Side-chain substitutions in a nanobody against a bacterial DUF4440 protein

The target is a bacterial DUF4440 domain-containing protein, possibly just one domain of it: MTRASCEPARTTDPDLVAIRDELASREPVFHRPEWGTTRADFDRMLAGCFWETGASGRRYSRAFVLDELERRYASPPLDDDWESCDFHCQRLADDLYLLTYSLRQGARETRRSTIWQRAGSEWKIVFHQGTIVQDA

The starting binder is a 120-residue nanobody (VHH): QVQLVESGGGLVQAGGSLRLSCAASGSSISDLPMGWYRQAPGKQREVVATSPISGRTKYADSVKGRFTISRDNDKNTVDLQMNNLKPEDTADYYCRALKIDGALVALDYWGQGTQVTVSS

Here is the predicted structure of the unmutated complex.
Amino acid sequence: MTRASCEPARTTDPDLVAIRDELASREPVFHRPEWGTTRADFDRMLAGCFWETGASGRRYSRAFVLDELERRYASPPLDDDWESCDFHCQRLADDLYLLTYSLRQGARETRRSTIWQRAGSEWKIVFHQGTIVQDA
Amino acid sequence: QVQLVESGGGLVQAGGSLRLSCAASGSSISDLPMGWYRQAPGKQREVVATSPISGRTKYADSVKGRFTISRDNDKNTVDLQMNNLKPEDTADYYCRALKIDGALVALDYWGQGTQVTVSS
């Protein structure tokens, strides 16, 4: 049995394709300065209960994330190679969506899960987790 | 934990050459976008050269054609060859690596720096 035979069949519900594509345009959030680069921008983008787990397994509070974003945009830029693919969107409840995708940076691949909340005309991140893809 | 240690700085006369080396530990450089930066006294830190994991290296206009960034995966180093040095290249030079971790947080690693002084 190959690893491919255990893979889920992941098809986004046709009713969710527009939402999937909109959310995909916001991800990976780290690389999307067109959606905002200031502390105020990120404060609007994050739900009050937001926190995240990085691919390293480290956990980051909302306050820490906002402080780090300010530091990042005060620092000199570093060009990155990245590619995202394999987006899937699932509705968890009214105005609450799970977006999953793969993110590659060179040979490093991670799977990303982001819970997005629609708040009126805005989108807010409730939770994010990355996982490093490793060989079995 | 990724650690970066720069070496190769020193005093050199204008027109001379130096090679800086950044030795990485705790991760393979093949997994890290990396770059060289510099900071002259009283100035903001600026990018000198960047080397993505794949794709093309990039250089600040002020050093293009004179500096070359390169990787040595066997030694796990990222080097900066600096030719035709000018007094305005005088600065502390820093190696940097970045690893995306969360949606909004990266692990950002800097070396402690190596000083380059170019005398006229």

Numbering runs sequentially along each chain, not by an antibody scheme. All structures and binding effects here are model predictions, and experiments could show otherwise.

The nanobody's CDR3 lies across the target's strands and against a helix, touching F30, the G54–S56 turn, Y60, F64 and V65. Its CDR1, CDR2 and framework Y37 meet the target's P76–D80 loop. Each step makes one substitution in the baseline, meaning the best design so far.

Step 1. D to I at position 101, in CDR3. The aspartate hydrogen-bonds to the target's A55 and S56 backbone and its S56 and Y60 side chains. On this prediction, isoleucine would make binding far weaker, so D101 stays. No reliable pose emerges, probably because a hydrocarbon side chain cannot accept those hydrogen bonds.

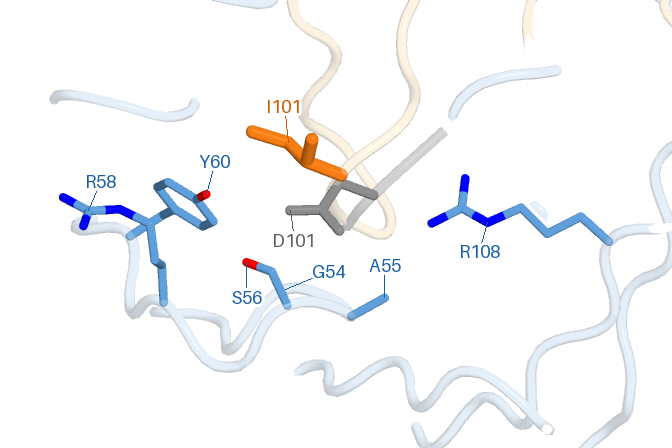
D to I at position 101 near target G54, A55, S56 and Y60, with the old side chain gray, the new one orange and target residues blue. The close-ups each come from a single predicted structure, whose polar contacts are dashed; a bond that most other predictions lack is treated as absent in the text.

Step 2. A to S at position 103, in CDR3. The alanine rests on target H128, and its backbone bonds to target F30 and E52. Serine is predicted to strengthen binding and joins the baseline. It sits against target Y60 instead, while binder G102 gains a backbone bond to target G130, and binder Y37 and R96 bond to the target backbone at P76 and R72. The gain may come from this resettling more than from the hydroxyl itself.

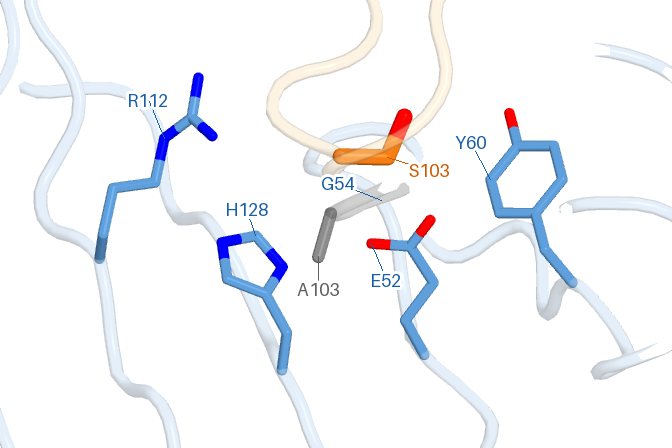
A to S at position 103 near target E52, Y60 and H128, with the old binder overlaid on the new pose.

Step 3. V to L at position 105, in CDR3. The valine lies against target Y60, V65 and E68, with a backbone bond to target E52. This variant is expected to bind far less tightly than the baseline and is dropped. Leucine adds target F64 but loses the E52 bond, suggesting that the longer side chain pushes the loop out of place.

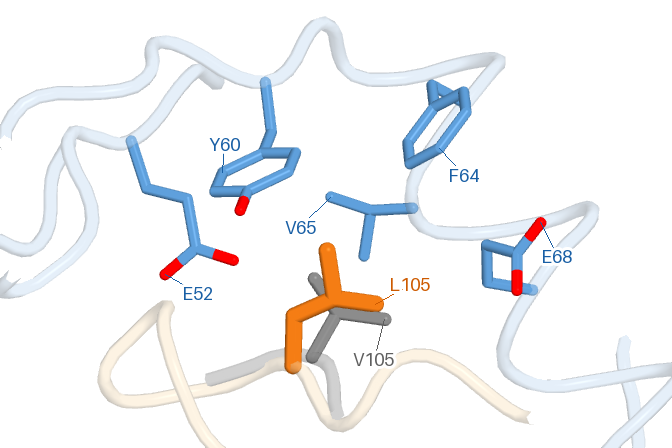
V to L at position 105 among target E52, Y60, F64, V65 and E68.

Step 4. M to V at position 34, in CDR1. The methionine only grazes target L78. Modelled engagement likely remains steady, and the baseline is unchanged. Valine makes the same marginal contact, so there seems little to gain or lose here.

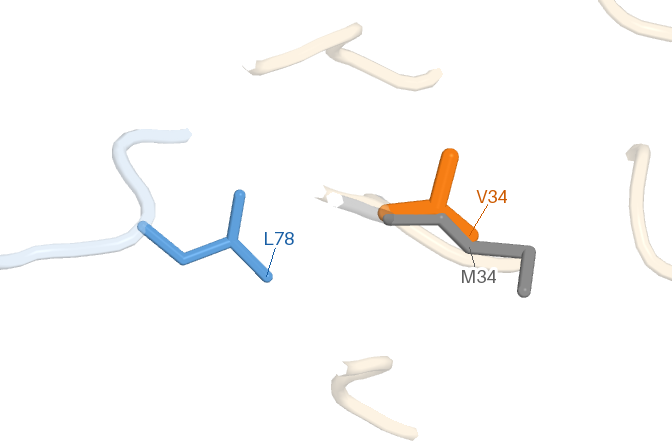
M to V at position 34 beside target L78.

Step 5. D to W at position 101. The aspartate still sits against the target's G54–S56 turn, hydrogen-bonded to it and to Y60. The prediction is for much weaker binding, so aspartate is retained. As with isoleucine, no trustworthy pose is found. Both replacements remove the carboxylate, which points to a need for compact hydrogen-bond acceptors at this turn.

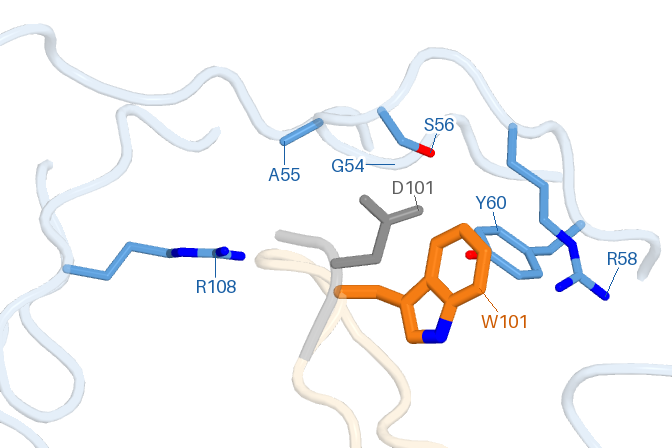
D to W at position 101 near target G54, A55, S56 and Y60, with the variant overlaid on the earlier pose.

Step 6. S to Q at position 103. The serine touches target Y60. Glutamine greatly weakens computed binding and is not kept. It hydrogen-bonds to target E27, T114 and H128, but the bonds that binder Y37, R96 and G102 gained in step 2 disappear. Accommodating the longer side chain apparently costs more than its new bonds repay.

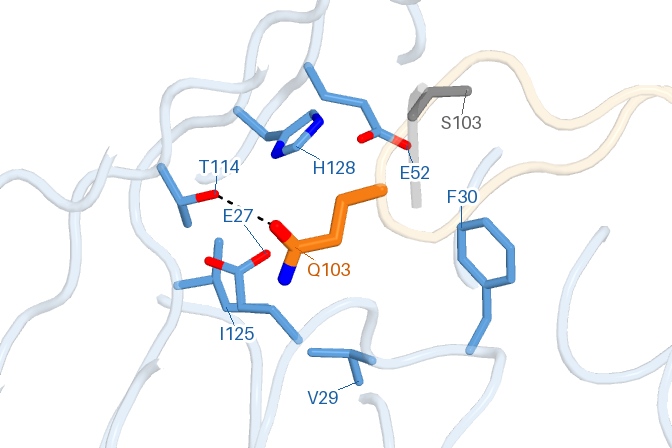
S to Q at position 103 near target E27, V29, T114 and H128, with the old binder overlaid on the new pose.

Step 7. V to Y at position 105. The valine contacts target Y60, V65, E68 and, through its backbone, E52. The tyrosine variant should, by prediction, bind far less tightly, so valine stays. The ring also reaches target F64 and L69, but this residue's E52 bond and binder G102's bond to target G130 are lost. As with leucine, extra bulk seems to come at the expense of backbone bonding.

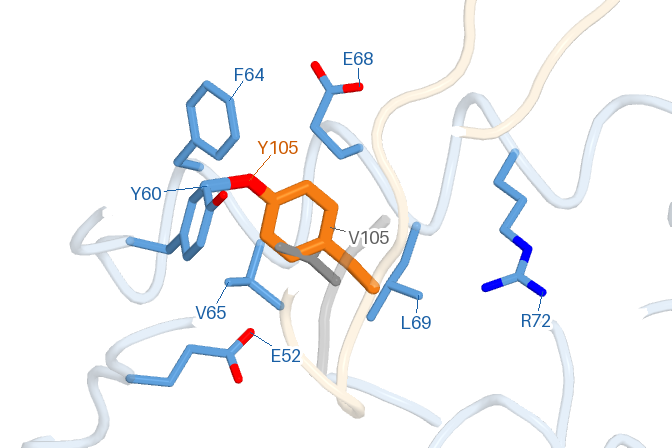
V to Y at position 105 among target E52, Y60, F64, V65, E68 and L69.

Step 8. S to R at position 103, again replacing the serine beside target Y60. Predicted engagement falls sharply, and the baseline stands. Arginine lies against target R112 and H128, and binder G102 again loses target G130. Charge repulsion may contribute, but neutral glutamine also fares badly, so size is the simpler explanation.

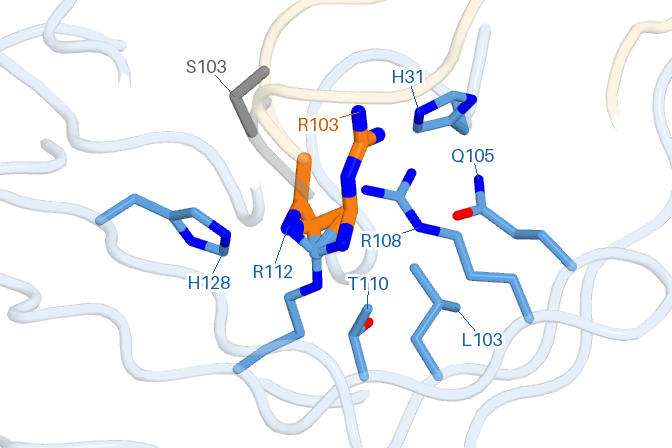
S to R at position 103 near target R108, R112 and H128.

Step 9. D to E at position 108, in CDR3. The aspartate's backbone hydrogen-bonds to target R71. On this prediction, glutamate would make binding weaker, so it is set aside. It only brushes target E68, R71 and S75, and binder R96, V105 and W110 lose contacts with target R72, E52 and S75, respectively. The charge is the same, so the extra length probably disturbs how CDR3 sits.

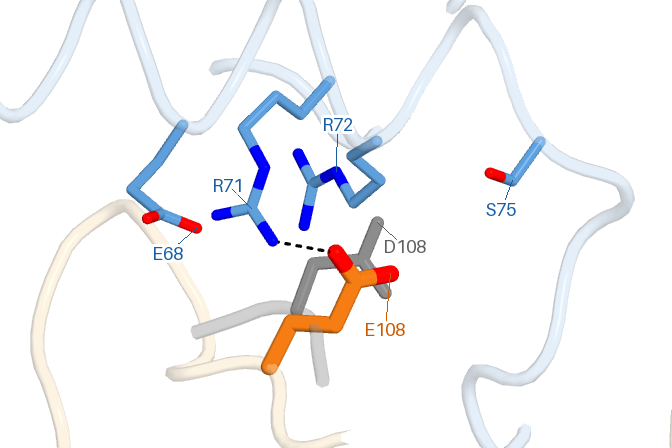
D to E at position 108 near target E68, R71, R72 and S75.

Step 10. T to A at position 50, in CDR2. The threonine leans on target L78. Alanine leaves predicted binding about as it is and is not adopted. It scarcely reaches L78, and binder D108 loses its bond to target R71, so neither contact looks essential by itself.

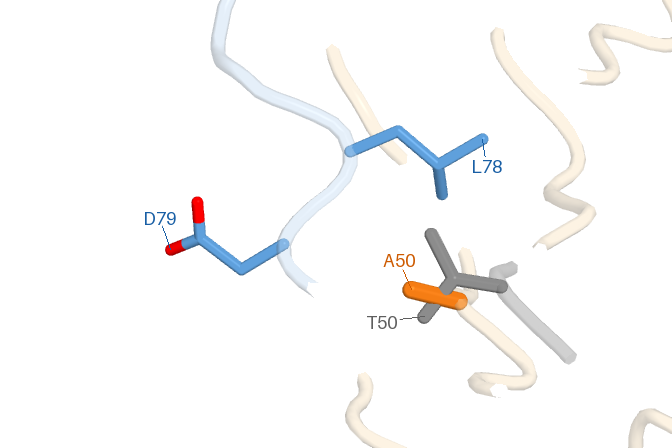
T to A at position 50 near target L78 and D79.

Step 11. L to F at position 98, in CDR3. The leucine packs against target L78. The variant is expected to bind less tightly than the baseline, so leucine remains. Phenylalanine adds target F30, H31 and D80, yet binder R96, G102 and S103 lose target R72, G130 and Y60. The ring may wedge CDR3 away from its seat.

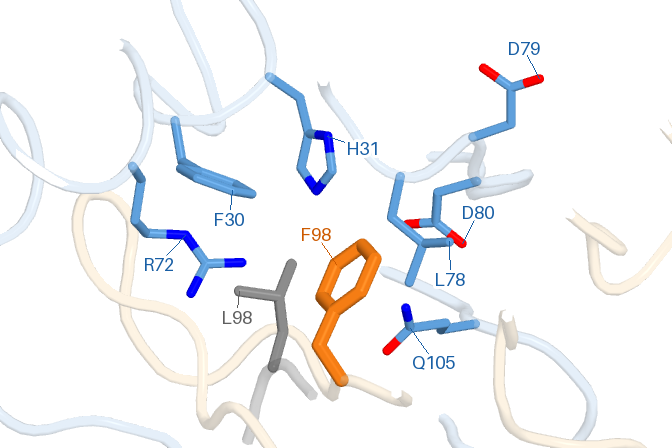
L to F at position 98 among target F30, H31, L78 and D80.

Step 12. I to F at position 100, in CDR3. The isoleucine touches target Q105, and its backbone bonds to target R108. Computed engagement likely intensifies, and F100 enters the baseline. The ring keeps both contacts and adds target H31 and D80, while binder S103 gains a backbone bond to target R112. There appears to be room here for an aromatic side chain without displacing the loop.

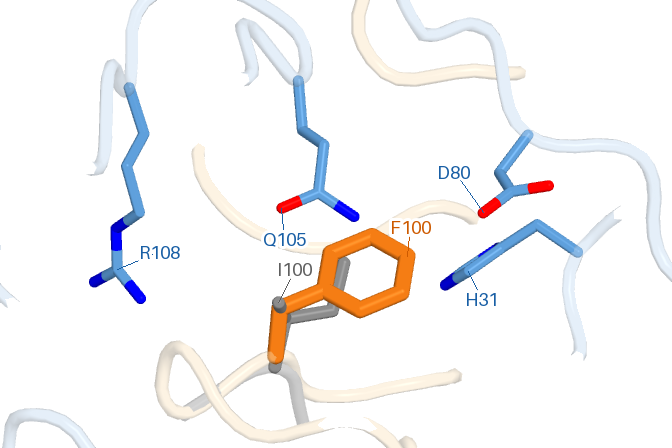
I to F at position 100 near target H31, D80, Q105 and R108.

Step 13. P to S at position 52, in CDR2. The proline hardly touches target D79 and D81. Serine would make binding stronger on this prediction and is carried forward. It contacts D79 and hydrogen-bonds to D81, and binder R56 forms a salt bridge with D79, although binder F100 leaves target D80. Removing the rigid proline may let CDR2 settle against this acidic loop.

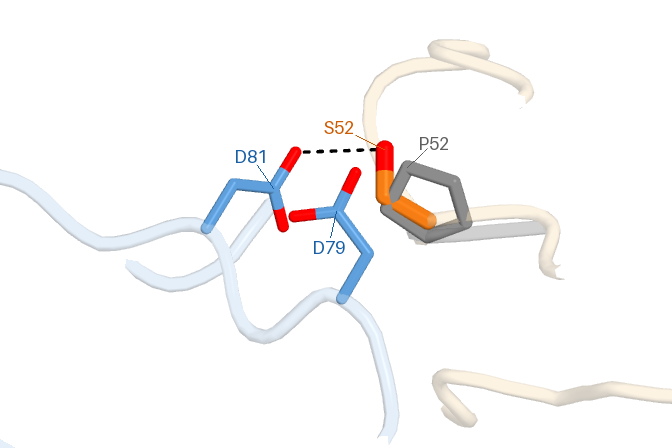
P to S at position 52 beside target D79 and D81.

Step 14. A to G at position 106, in CDR3. The alanine just skims target E68 and R72. Glycine leaves modelled binding essentially unchanged, so alanine stays. The contacts remain slight, suggesting the methyl contributes little, and binder F100 loses target Q105 at no evident cost.

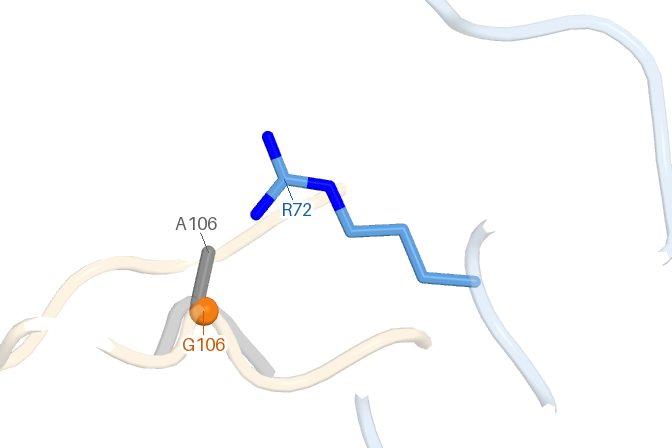
A to G at position 106 beside target R72.

Step 15. M to V at position 34, now in the updated baseline, where methionine still only grazes target L78. The variant is expected to bind about as well as the baseline and is not taken up. Valine again stays at the fringe of L78, as in step 4.

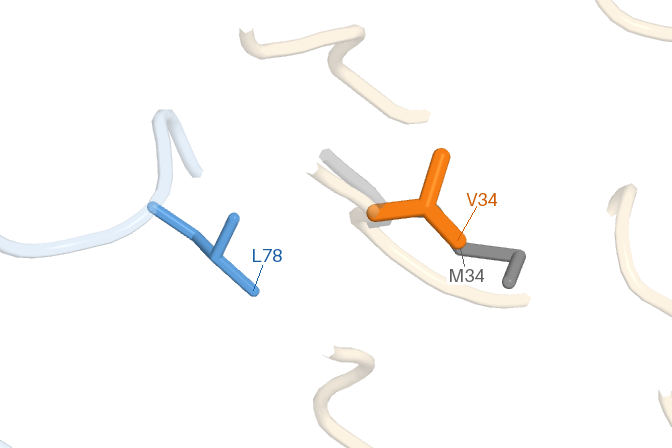
M to V at position 34 next to target L78.

Step 16. I to V at position 29, in CDR1. The isoleucine has no lasting contact with the target. Predicted engagement holds steady, and isoleucine is kept. Valine makes no lasting contact either, as fits a position outside the interface.

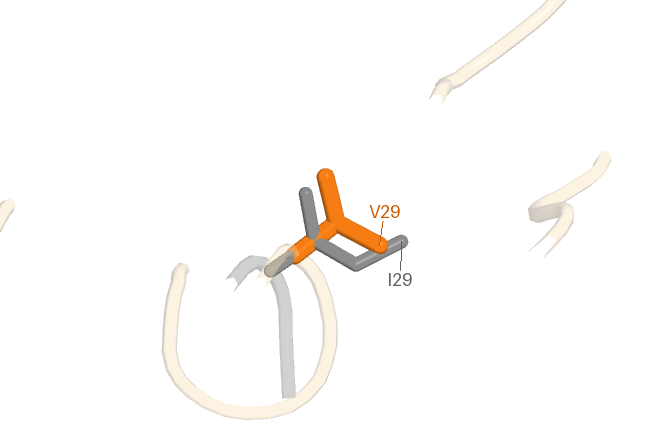
I to V at position 29, with no target residue close enough to draw.

Step 17. S to Y at position 52. The serine touches target D79 and hydrogen-bonds to target D81. On this prediction, tyrosine would make binding little different, so serine stays. The ring lies on target D80 and D81, and binder I53 gains a backbone bond to D80 while binder S54 loses one to D81. Since two such different residues serve, the gain in step 13 may owe more to losing proline than to one hydrogen bond.

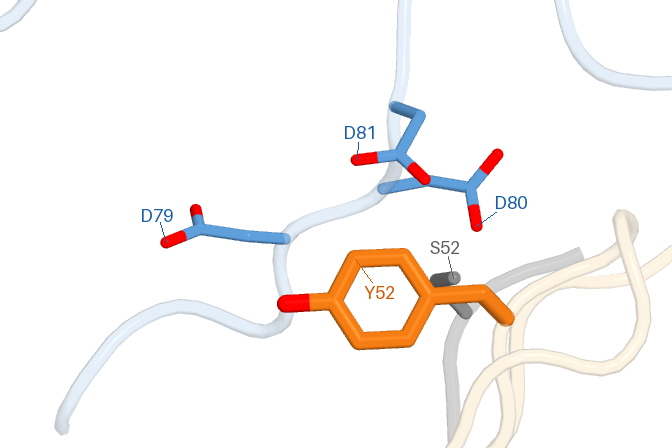
S to Y at position 52 near target D79, D80 and D81.

The best design carries A to S at position 103, I to F at position 100 and P to S at position 52. It has a confidently modelled interface and is predicted to bind far better than the start: QVQLVESGGGLVQAGGSLRLSCAASGSSISDLPMGWYRQAPGKQREVVATSSISGRTKYADSVKGRFTISRDNDKNTVDLQMNNLKPEDTADYYCRALKFDGSLVALDYWGQGTQVTVSS

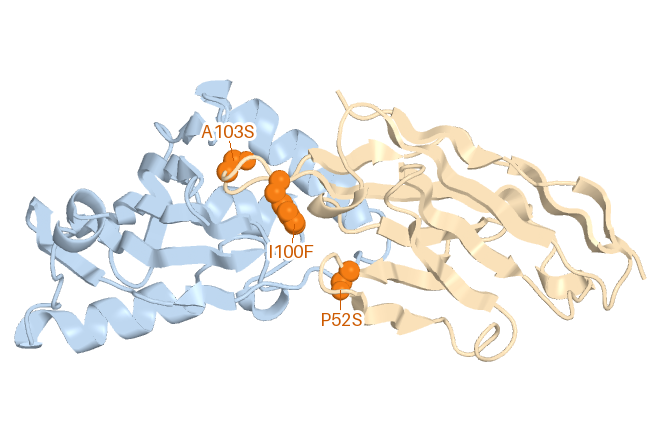
The final complex, with the target pale blue, the binder pale orange and side chains that differ from the start as orange spheres.

The predictions favor a closely fitted CDR3. That means aspartate at binder position 101 for the target's G54–S56 turn and Y60, small serine at 103, and compact valine at 105 against the helix. Aromatic bulk suits position 100, beside target H31 and Q105, while leucine is preferred at 98 and aspartate at 108. Binder L104 fills a largely hydrophobic patch around target V29, F30, F50 and I125, though it is never varied.

Along the target's P76–D81 loop, serine or tyrosine suits binder position 52. Binder Y37, R96 and the salt-bridging R56 and K58 also hold this loop but are untested. Positions 29, 34, 50 and 106 tolerate the smaller residues tried.

The predictions argue against hydrophobic replacements at 101 and larger side chains at 98, 103, 105 or 108. At this site, extra side-chain contacts tend not to pay when CDR3 gives up backbone hydrogen bonds to make them.